# Reading a minibinder's interface with a Deinococcus peroxiredoxin

The surface covered by this 77-residue minibinder lies along a helix of a thioredoxin-dependent peroxiredoxin from Deinococcus. Proline, histidine and methionine offer places to pack, two arginines add positive charge, and a neighbouring helix and loops form the rim. None of these binders was made or assayed, so all structures and outcomes are predictions.

Target sequence: MSSSFTVGDLAPDFQMSSRKHQRQRLSDTQGRWTVLYFFPRANHPHCVMQSRRFQTIHEDFEAMGVSLIGVSVDTAEQQKNLSSFCTLAFPLVSDAGHEISRQYGVLASAEVEGETVTYARRETVLIDPAGRVAHHWKDVDPNTHAQQVLEHIGDLLGWPQHR

Starting binder: SKKKREKDLSLIKKAFPFIKEYYDSLSEEEQEKLRKEFGYFERIEEIEELIKNKPEKIPEAMDLVLNLMYDVFRKDQ

Modelled complex:
């Protein structure tokens, strides 16, 4: 099943912050590479681990001029707990309305103990400085993915990798 | 750095009780598998040794904790 975009398309834009004086949109990252990673649940250990793995190498992304953004359907409060626990220095975007996940074709549902649970699949989109999708990872291993993305971008940029 | 090391140690100390509590809640069969096939106690001991006695290796201890978390929670999806 194809997503609502393909490599080369403009990445679907969205509002990252609702405050009028501090309004930010995804498109405000243009001029930089952007890693947009979706994750199912802020309180799940594998999501905690994945986010911490990204944080561990966050300085490498900054050195390359790469913005890092996480998205999940959790409320902003639930994401604040994740961010505090992992001491994240990059933003998480609350998609509690499911609109971002729907636009990116990563919205999914499962039955858990008789209840329908809606979540964002663990997928990552790399967006180039012009705002276009450069790569899409659909089958993400939360333990190795952050390094996988770093190496991919390093190769694209011809960045010396010495670790 | 000292500041990064302090942040890593704080997270390790928060994660350990969570990992151990989950391990204790598992069936005896699952616990045995973690002990025999994943080296659960050996990995716990290694992490504890690093954070107690080798503060310069706390970033390595963080990596070990995350790998342990990956394995311990491998079926909790």
């Amino acid at each position: 099943m194809s997503s609502s975009f393909t490599v080369g398309d403009l990445a679907p834009d969205f509002q990252m912050s609702s405050r009028k004086h501090q309004r930010q949109r995804l498109s405000d990252t243009q001029g930089r590479w952007t890693v947009l990673y979706f994750f199912p649940r802020a309180n799940h250990p594998h999501c905690v681990m994945q986010s911490r793995r990204f944080q561990t190498i966050h300085e490498d992304f900054e050195a390359m001029g790469v913005s890092l953004i996480g998205v999940s359907v959790d409320t902003a409060e639930q994401q604040k707990n994740l961010s505090s626990f992992c001491t994240l220095a990059f933003p998480l975007v609350s998609d509690a309305g499911h609109e971002i996940s729907r636009q990116y074709g990563v919205l999914a549902s499962a039955e858990v103990e008789g209840e329908t649970v809606t979540y964002a699949r663990r997928e990552t989109v790399l967006i180039d400085p012009a705002g276009r999708v450069a790569h899409h990872w659909k089958d993400v291993d939360p333990n190795t993915h952050a390094q996988q993305v770093l190496e991919h971008i390093g190769d694209l940029l011809g960045w010396p990798q010495h670790r | 750095s000292k500041k990064k090391r302090e942040k890593d140690l704080s997270l390790i100390k928060k994660a350990f009780p969570f990992i151990k509590e989950y391990y204790d809640s598992l069936s005896e069969e699952e616990q045995e598998k973690l002990r025999k096939e994943f080296g659960y106690f050996e990995r716990i001991e290694e992490i504890e040794e690093l954070i107690k006695n080798k503060p310069e290796k706390i970033p390595e201890a963080m990596d070990l904790v995350l790998n342990l978390m990956y394995d311990v929670f491998r079926k909790d999806q």

Each round altered the incumbent, the best design up to that point.

## Round 1: K4E and L66V

Judged against the incumbent, the variant with K to E at position 4 and L to V at position 66 had a far looser predicted hold. Binder K4 had only grazed target T56, whereas L66, in helix 4, had rested against target M49, R52 and R53. The variant could not be placed reliably. Shorter valine may have underfilled that site, though neither change was tried alone.

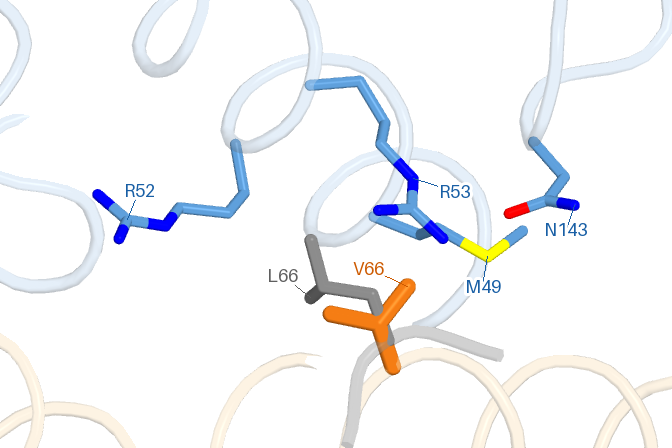
L to V at position 66, old side chain gray and new orange, with target M49, R52, R53 and N143 in blue. Each close-up shows one of several predicted models, with close polar atoms joined by dashes; the text counts only contacts that most of the models share.

## Round 2: M62Q

Binding was modelled for M to Q at position 62, which hurt it severely. Binder M62 had just brushed target R52, yet no dependable complex remained. So small a contact does not explain the loss.

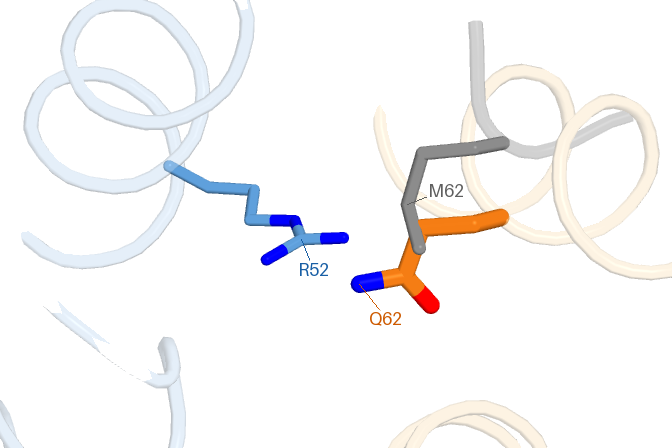
M to Q at position 62, beside target R52.

## Round 3: F73I and R74K

For F to I at position 73 and R to K at position 74, predicted binding worsened greatly. Binder F73 had lain against target P45 and made a backbone hydrogen bond to H46, a residue binder R74 scarcely reached. The binding mode became uncertain, perhaps because isoleucine lacks a flat ring to set against proline.

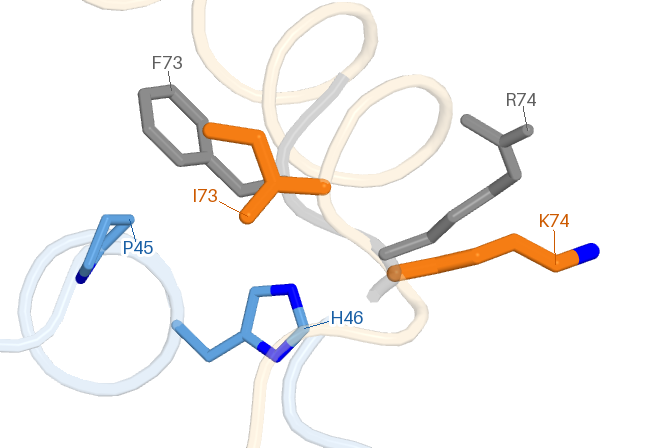
F to I at position 73 and R to K at position 74, near target P45 and H46.

## Round 4: Y70A

With Y to A at position 70, the modelled association seemed to deteriorate sharply. Binder Y70 had contacted target H46, M49 and N143 and hydrogen-bonded to D141. Alanine gave no trustworthy placement, suggesting that the starting interface depended on this large side chain.

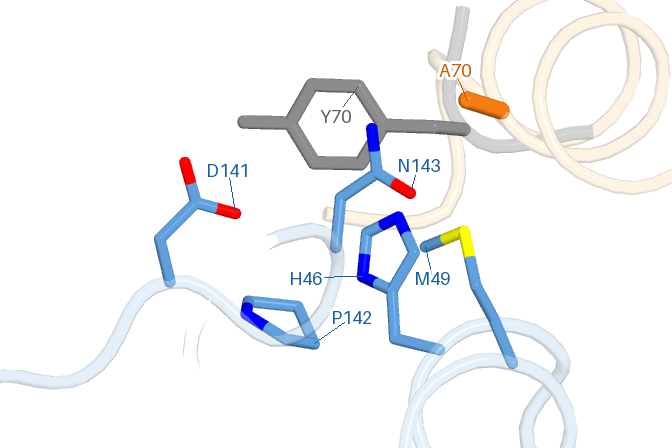
Y to A at position 70, with target H46, M49, D141, P142 and N143.

## Round 5: L11F and Q77L

L to F at position 11 with Q to L at position 77 seemed to help predicted binding greatly. In helix 1, binder F11 kept leucine's contacts with target R52 and C86 and added V48 and F85. Binder L77 traded a hydrogen bond to target H46 for packing against R41, V117 and Y119, while binder K14 gained hydrogen bonds to the target backbone at S84 and F85. Either change could have helped by burying more nonpolar surface, and both were carried forward.

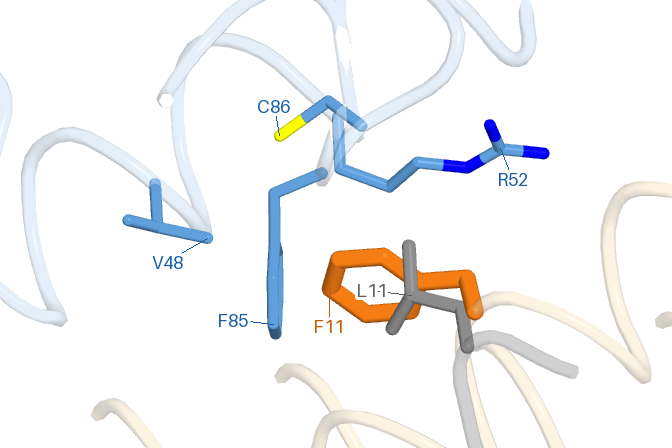
L to F at position 11, among target V48, R52, F85 and C86.

## Round 6: L66E and R74L

Against the new incumbent, L to E at position 66 with R to L at position 74 gave a much looser computed hold. Binder E66 formed a salt bridge with target R53 but gave up packing on M49 and R52. Binder L74 lacked arginine's backbone hydrogen bond to target H44, and bonds to target D141 and N143 vanished elsewhere. One charge pair apparently could not repay these losses.

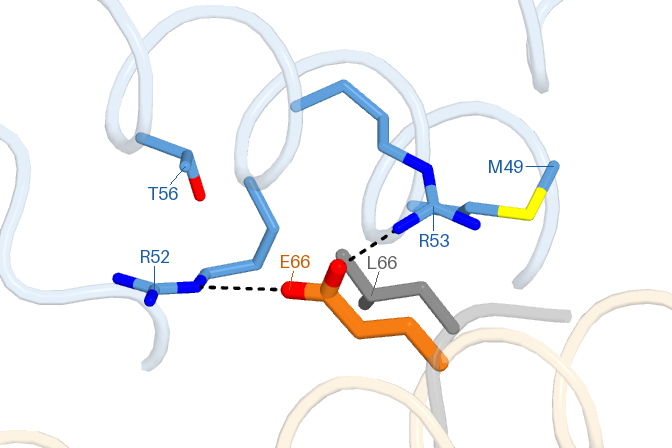
L to E at position 66, with target M49, R52, R53 and T56.

## Round 7: F18V and K75H

Binding was computed for F to V at position 18 and K to H at position 75, which together hurt it. Neither residue at binder position 18 touched the target consistently. Binder K75 had leaned on target H46; H75 instead made a backbone hydrogen bond to target H44, which lost its contacts with binder R74 and D76. That exchange may have been unfavourable.

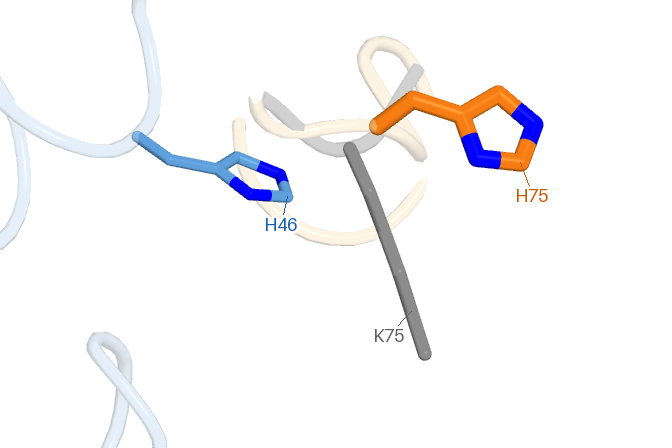
K to H at position 75, beside target H46.

## Round 8: D8G and K75T

After D to G at position 8 and K to T at position 75, expected binding worsened greatly. Binder D8's salt bridge to target R52 disappeared, and T75 shifted from target H46 to H44 much as histidine had. Glycine can also destabilize a helix, so several causes were plausible.

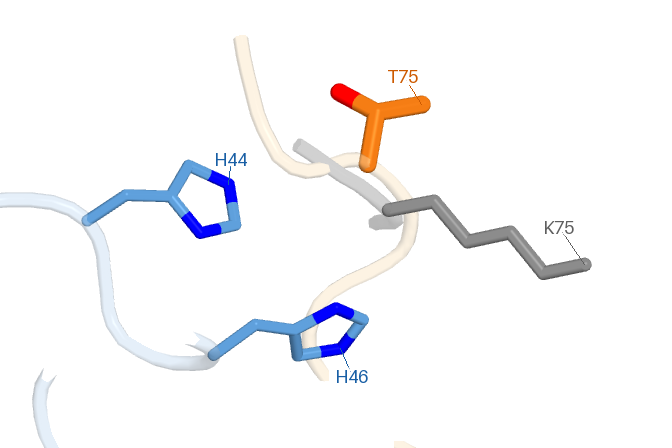
K to T at position 75, near target H44 and H46.

## Round 9: R74P

With R to P at position 74, the predicted association seemed to improve. Both binder residues made the same backbone hydrogen bond to target H44, so contacts offered no explanation. Proline restricts the backbone and may have steadied the loop in its bound shape. This variant became the incumbent.

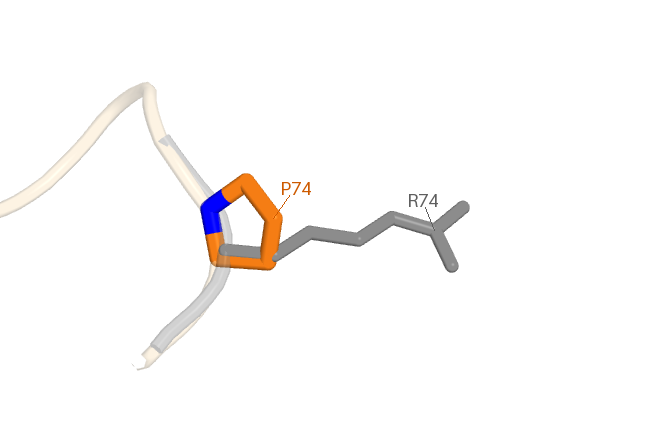
R to P at position 74, with no target residue near enough to draw.

## Round 10: K7E and Y70Q

K to E at position 7 with Y to Q at position 70 seemed neutral for predicted binding. Binder position 7 stayed peripheral. Binder Q70 lost target H46 and P142 but still packed on M49 and N143 and hydrogen-bonded to D141 and N143, which may have compensated. The incumbent stayed.

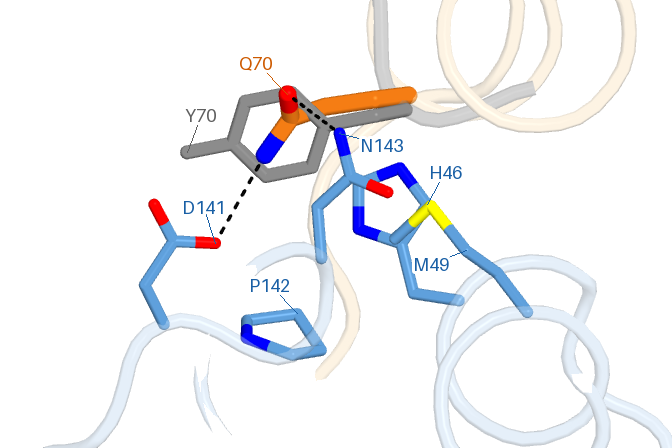
Y to Q at position 70, with target H46, M49, D141, P142 and N143.

## Round 11: E21K and Y70A

The modelled hold with E to K at position 21 and Y to A at position 70 was neither firmer nor looser than the incumbent's. Binder position 21 made no lasting target contact, and A70 retained only target M49 and N143. The same alanine had been very costly in round 4, so the changes adopted since may have reduced reliance on tyrosine, although K21 could have contributed. Neither change was kept.

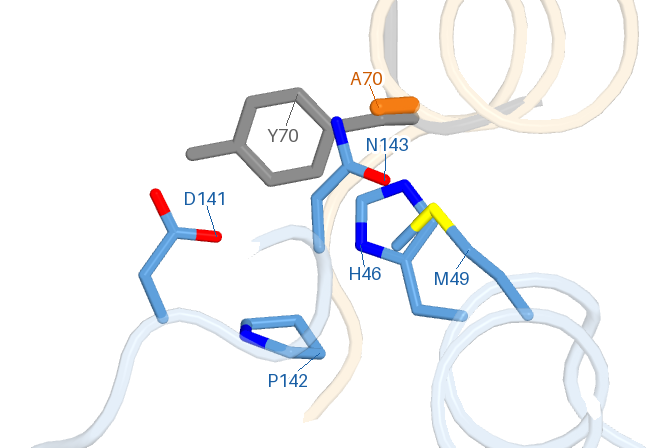
Y to A at position 70, near target H46, M49, D141, P142 and N143.

## Round 12: F18W and M62L

Binding was predicted for F to W at position 18 and M to L at position 62, which together helped it. Binder F18 by then rested on target P45, and the larger W18 also reached V48 and F85. Binder L62 only skimmed target R52 and T56, whereas methionine had packed on R52. Tryptophan was the likelier contributor, but was never isolated. Both changes entered the incumbent.

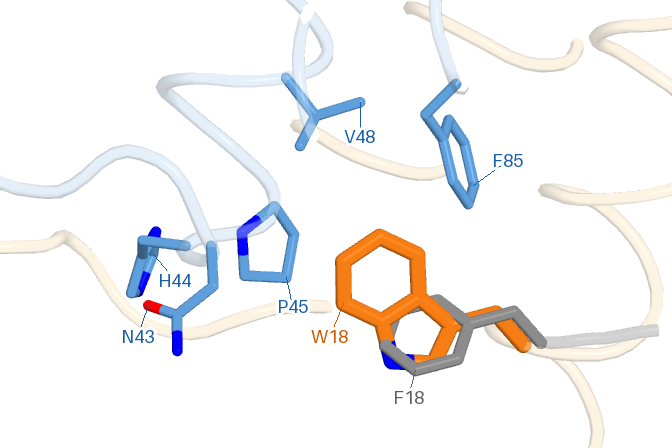
F to W at position 18, with target N43, H44, P45, V48 and F85.

## Round 13: K4R and Y70S

For K to R at position 4 and Y to S at position 70, computed binding held. Binder R4 lost lysine's hydrogen bond to the backbone of target T56. Binder S70 kept the backbone bond to target H46 and packing on M49 and N143, but lost D141 and P142. Tyrosine again appeared replaceable, though the incumbent remained.

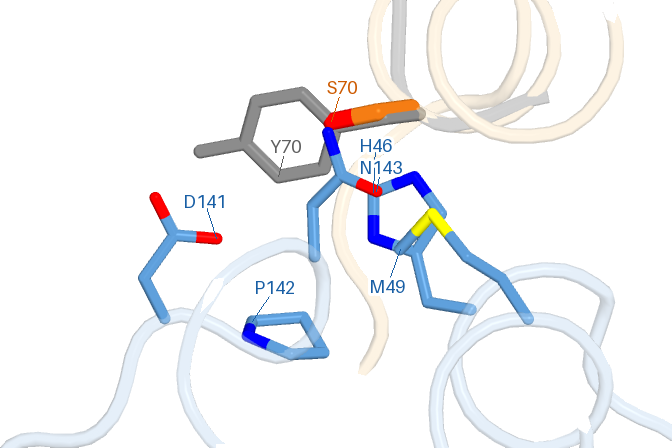
Y to S at position 70, with target H46, M49, D141, P142 and N143.

## Round 14: D8F

With D to F at position 8, the modelled association seemed to hold. Binder F8 replaced the salt bridge to target R52 with packing on R52 and T56, while binder K4 gained a salt bridge to target E59. These effects may have balanced, and the change was not adopted.

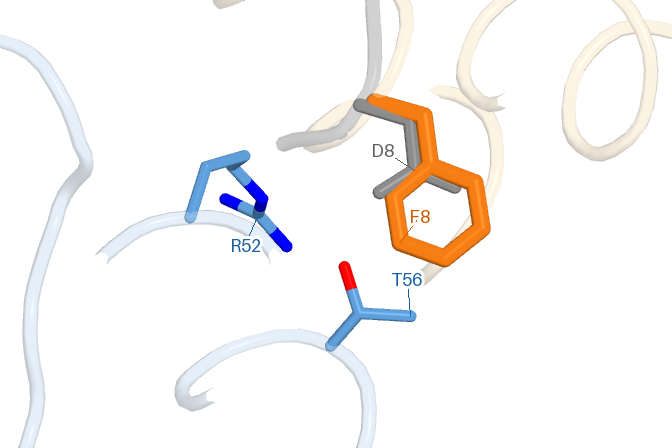
D to F at position 8, beside target R52 and T56.

## Round 15: K14F and L62Y

K to F at position 14 with L to Y at position 62 seemed to hurt predicted binding badly. Binder Y62 gained hydrogen bonds to target R52 and T56. Binder F14 still touched target F85 but lost lysine's bonds to the S84 and F85 backbone, and binder F11, A15 and W18 all lost contact with that phenylalanine. Disrupting this cluster probably outweighed the new bonds.

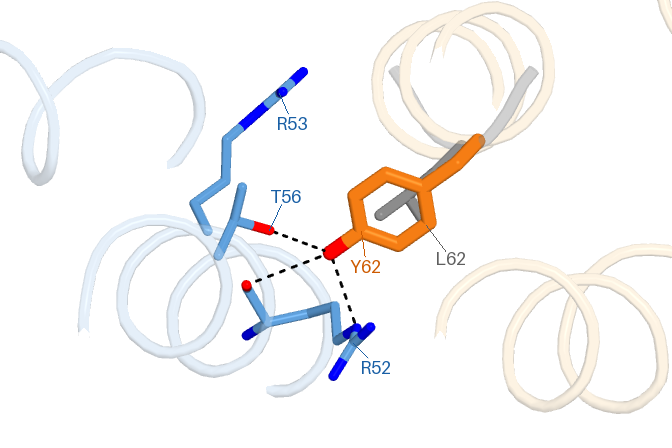
L to Y at position 62, with target R52, R53 and T56.

## Round 16: K7E and A61G

With K to E at position 7 and A to G at position 61, the expected hold roughly matched the incumbent's. Binder E7, like lysine, only grazed target R52 and T87, now also Q55, and position 61 had no stable target contact. Neither change was retained.

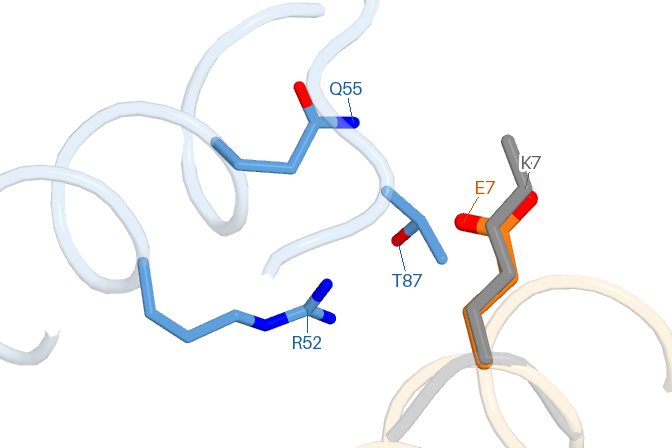
K to E at position 7, near target R52, Q55 and T87.

## The resulting design

The round 12 variant ranked best overall, with predicted binding far better than the start's. It carried F11, W18, L62, P74 and L77.

Final binder: SKKKREKDLSFIKKAFPWIKEYYDSLSEEEQEKLRKEFGYFERIEEIEELIKNKPEKIPEALDLVLNLMYDVFPKDL

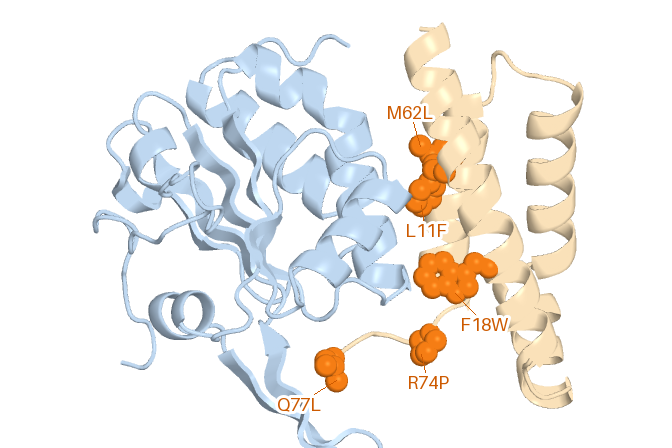
The final complex, with the target pale blue, the binder pale orange and side chains that differ from the start as orange spheres.

## What this target wants from a binder

The predictions favoured aromatic residues at binder positions 11 and 18, covering the target's P45, V48, F85 and C86 patch, with binder K14 bonding to the backbone alongside. In helix 4 they favoured leucine at 66 against target M49, R52 and R53, and leucine or methionine at 62. Binder D63, N67 and M69 also carried contacts but were never varied. In the binder's tail, the preferred combination was F73 against target P45, proline at 74, lysine at 75 and leucine at 77 against target R41 and Y119.

Binder position 8 accepted aspartate or phenylalanine, while position 70 tolerated smaller residues only in the improved designs. The predictions argued against glutamine at 62 and, less certainly because the changes came paired, against glycine at 8, phenylalanine at 14, valine at 18, tyrosine at 62, a shorter or charged residue at 66, and loss of the ring at 73.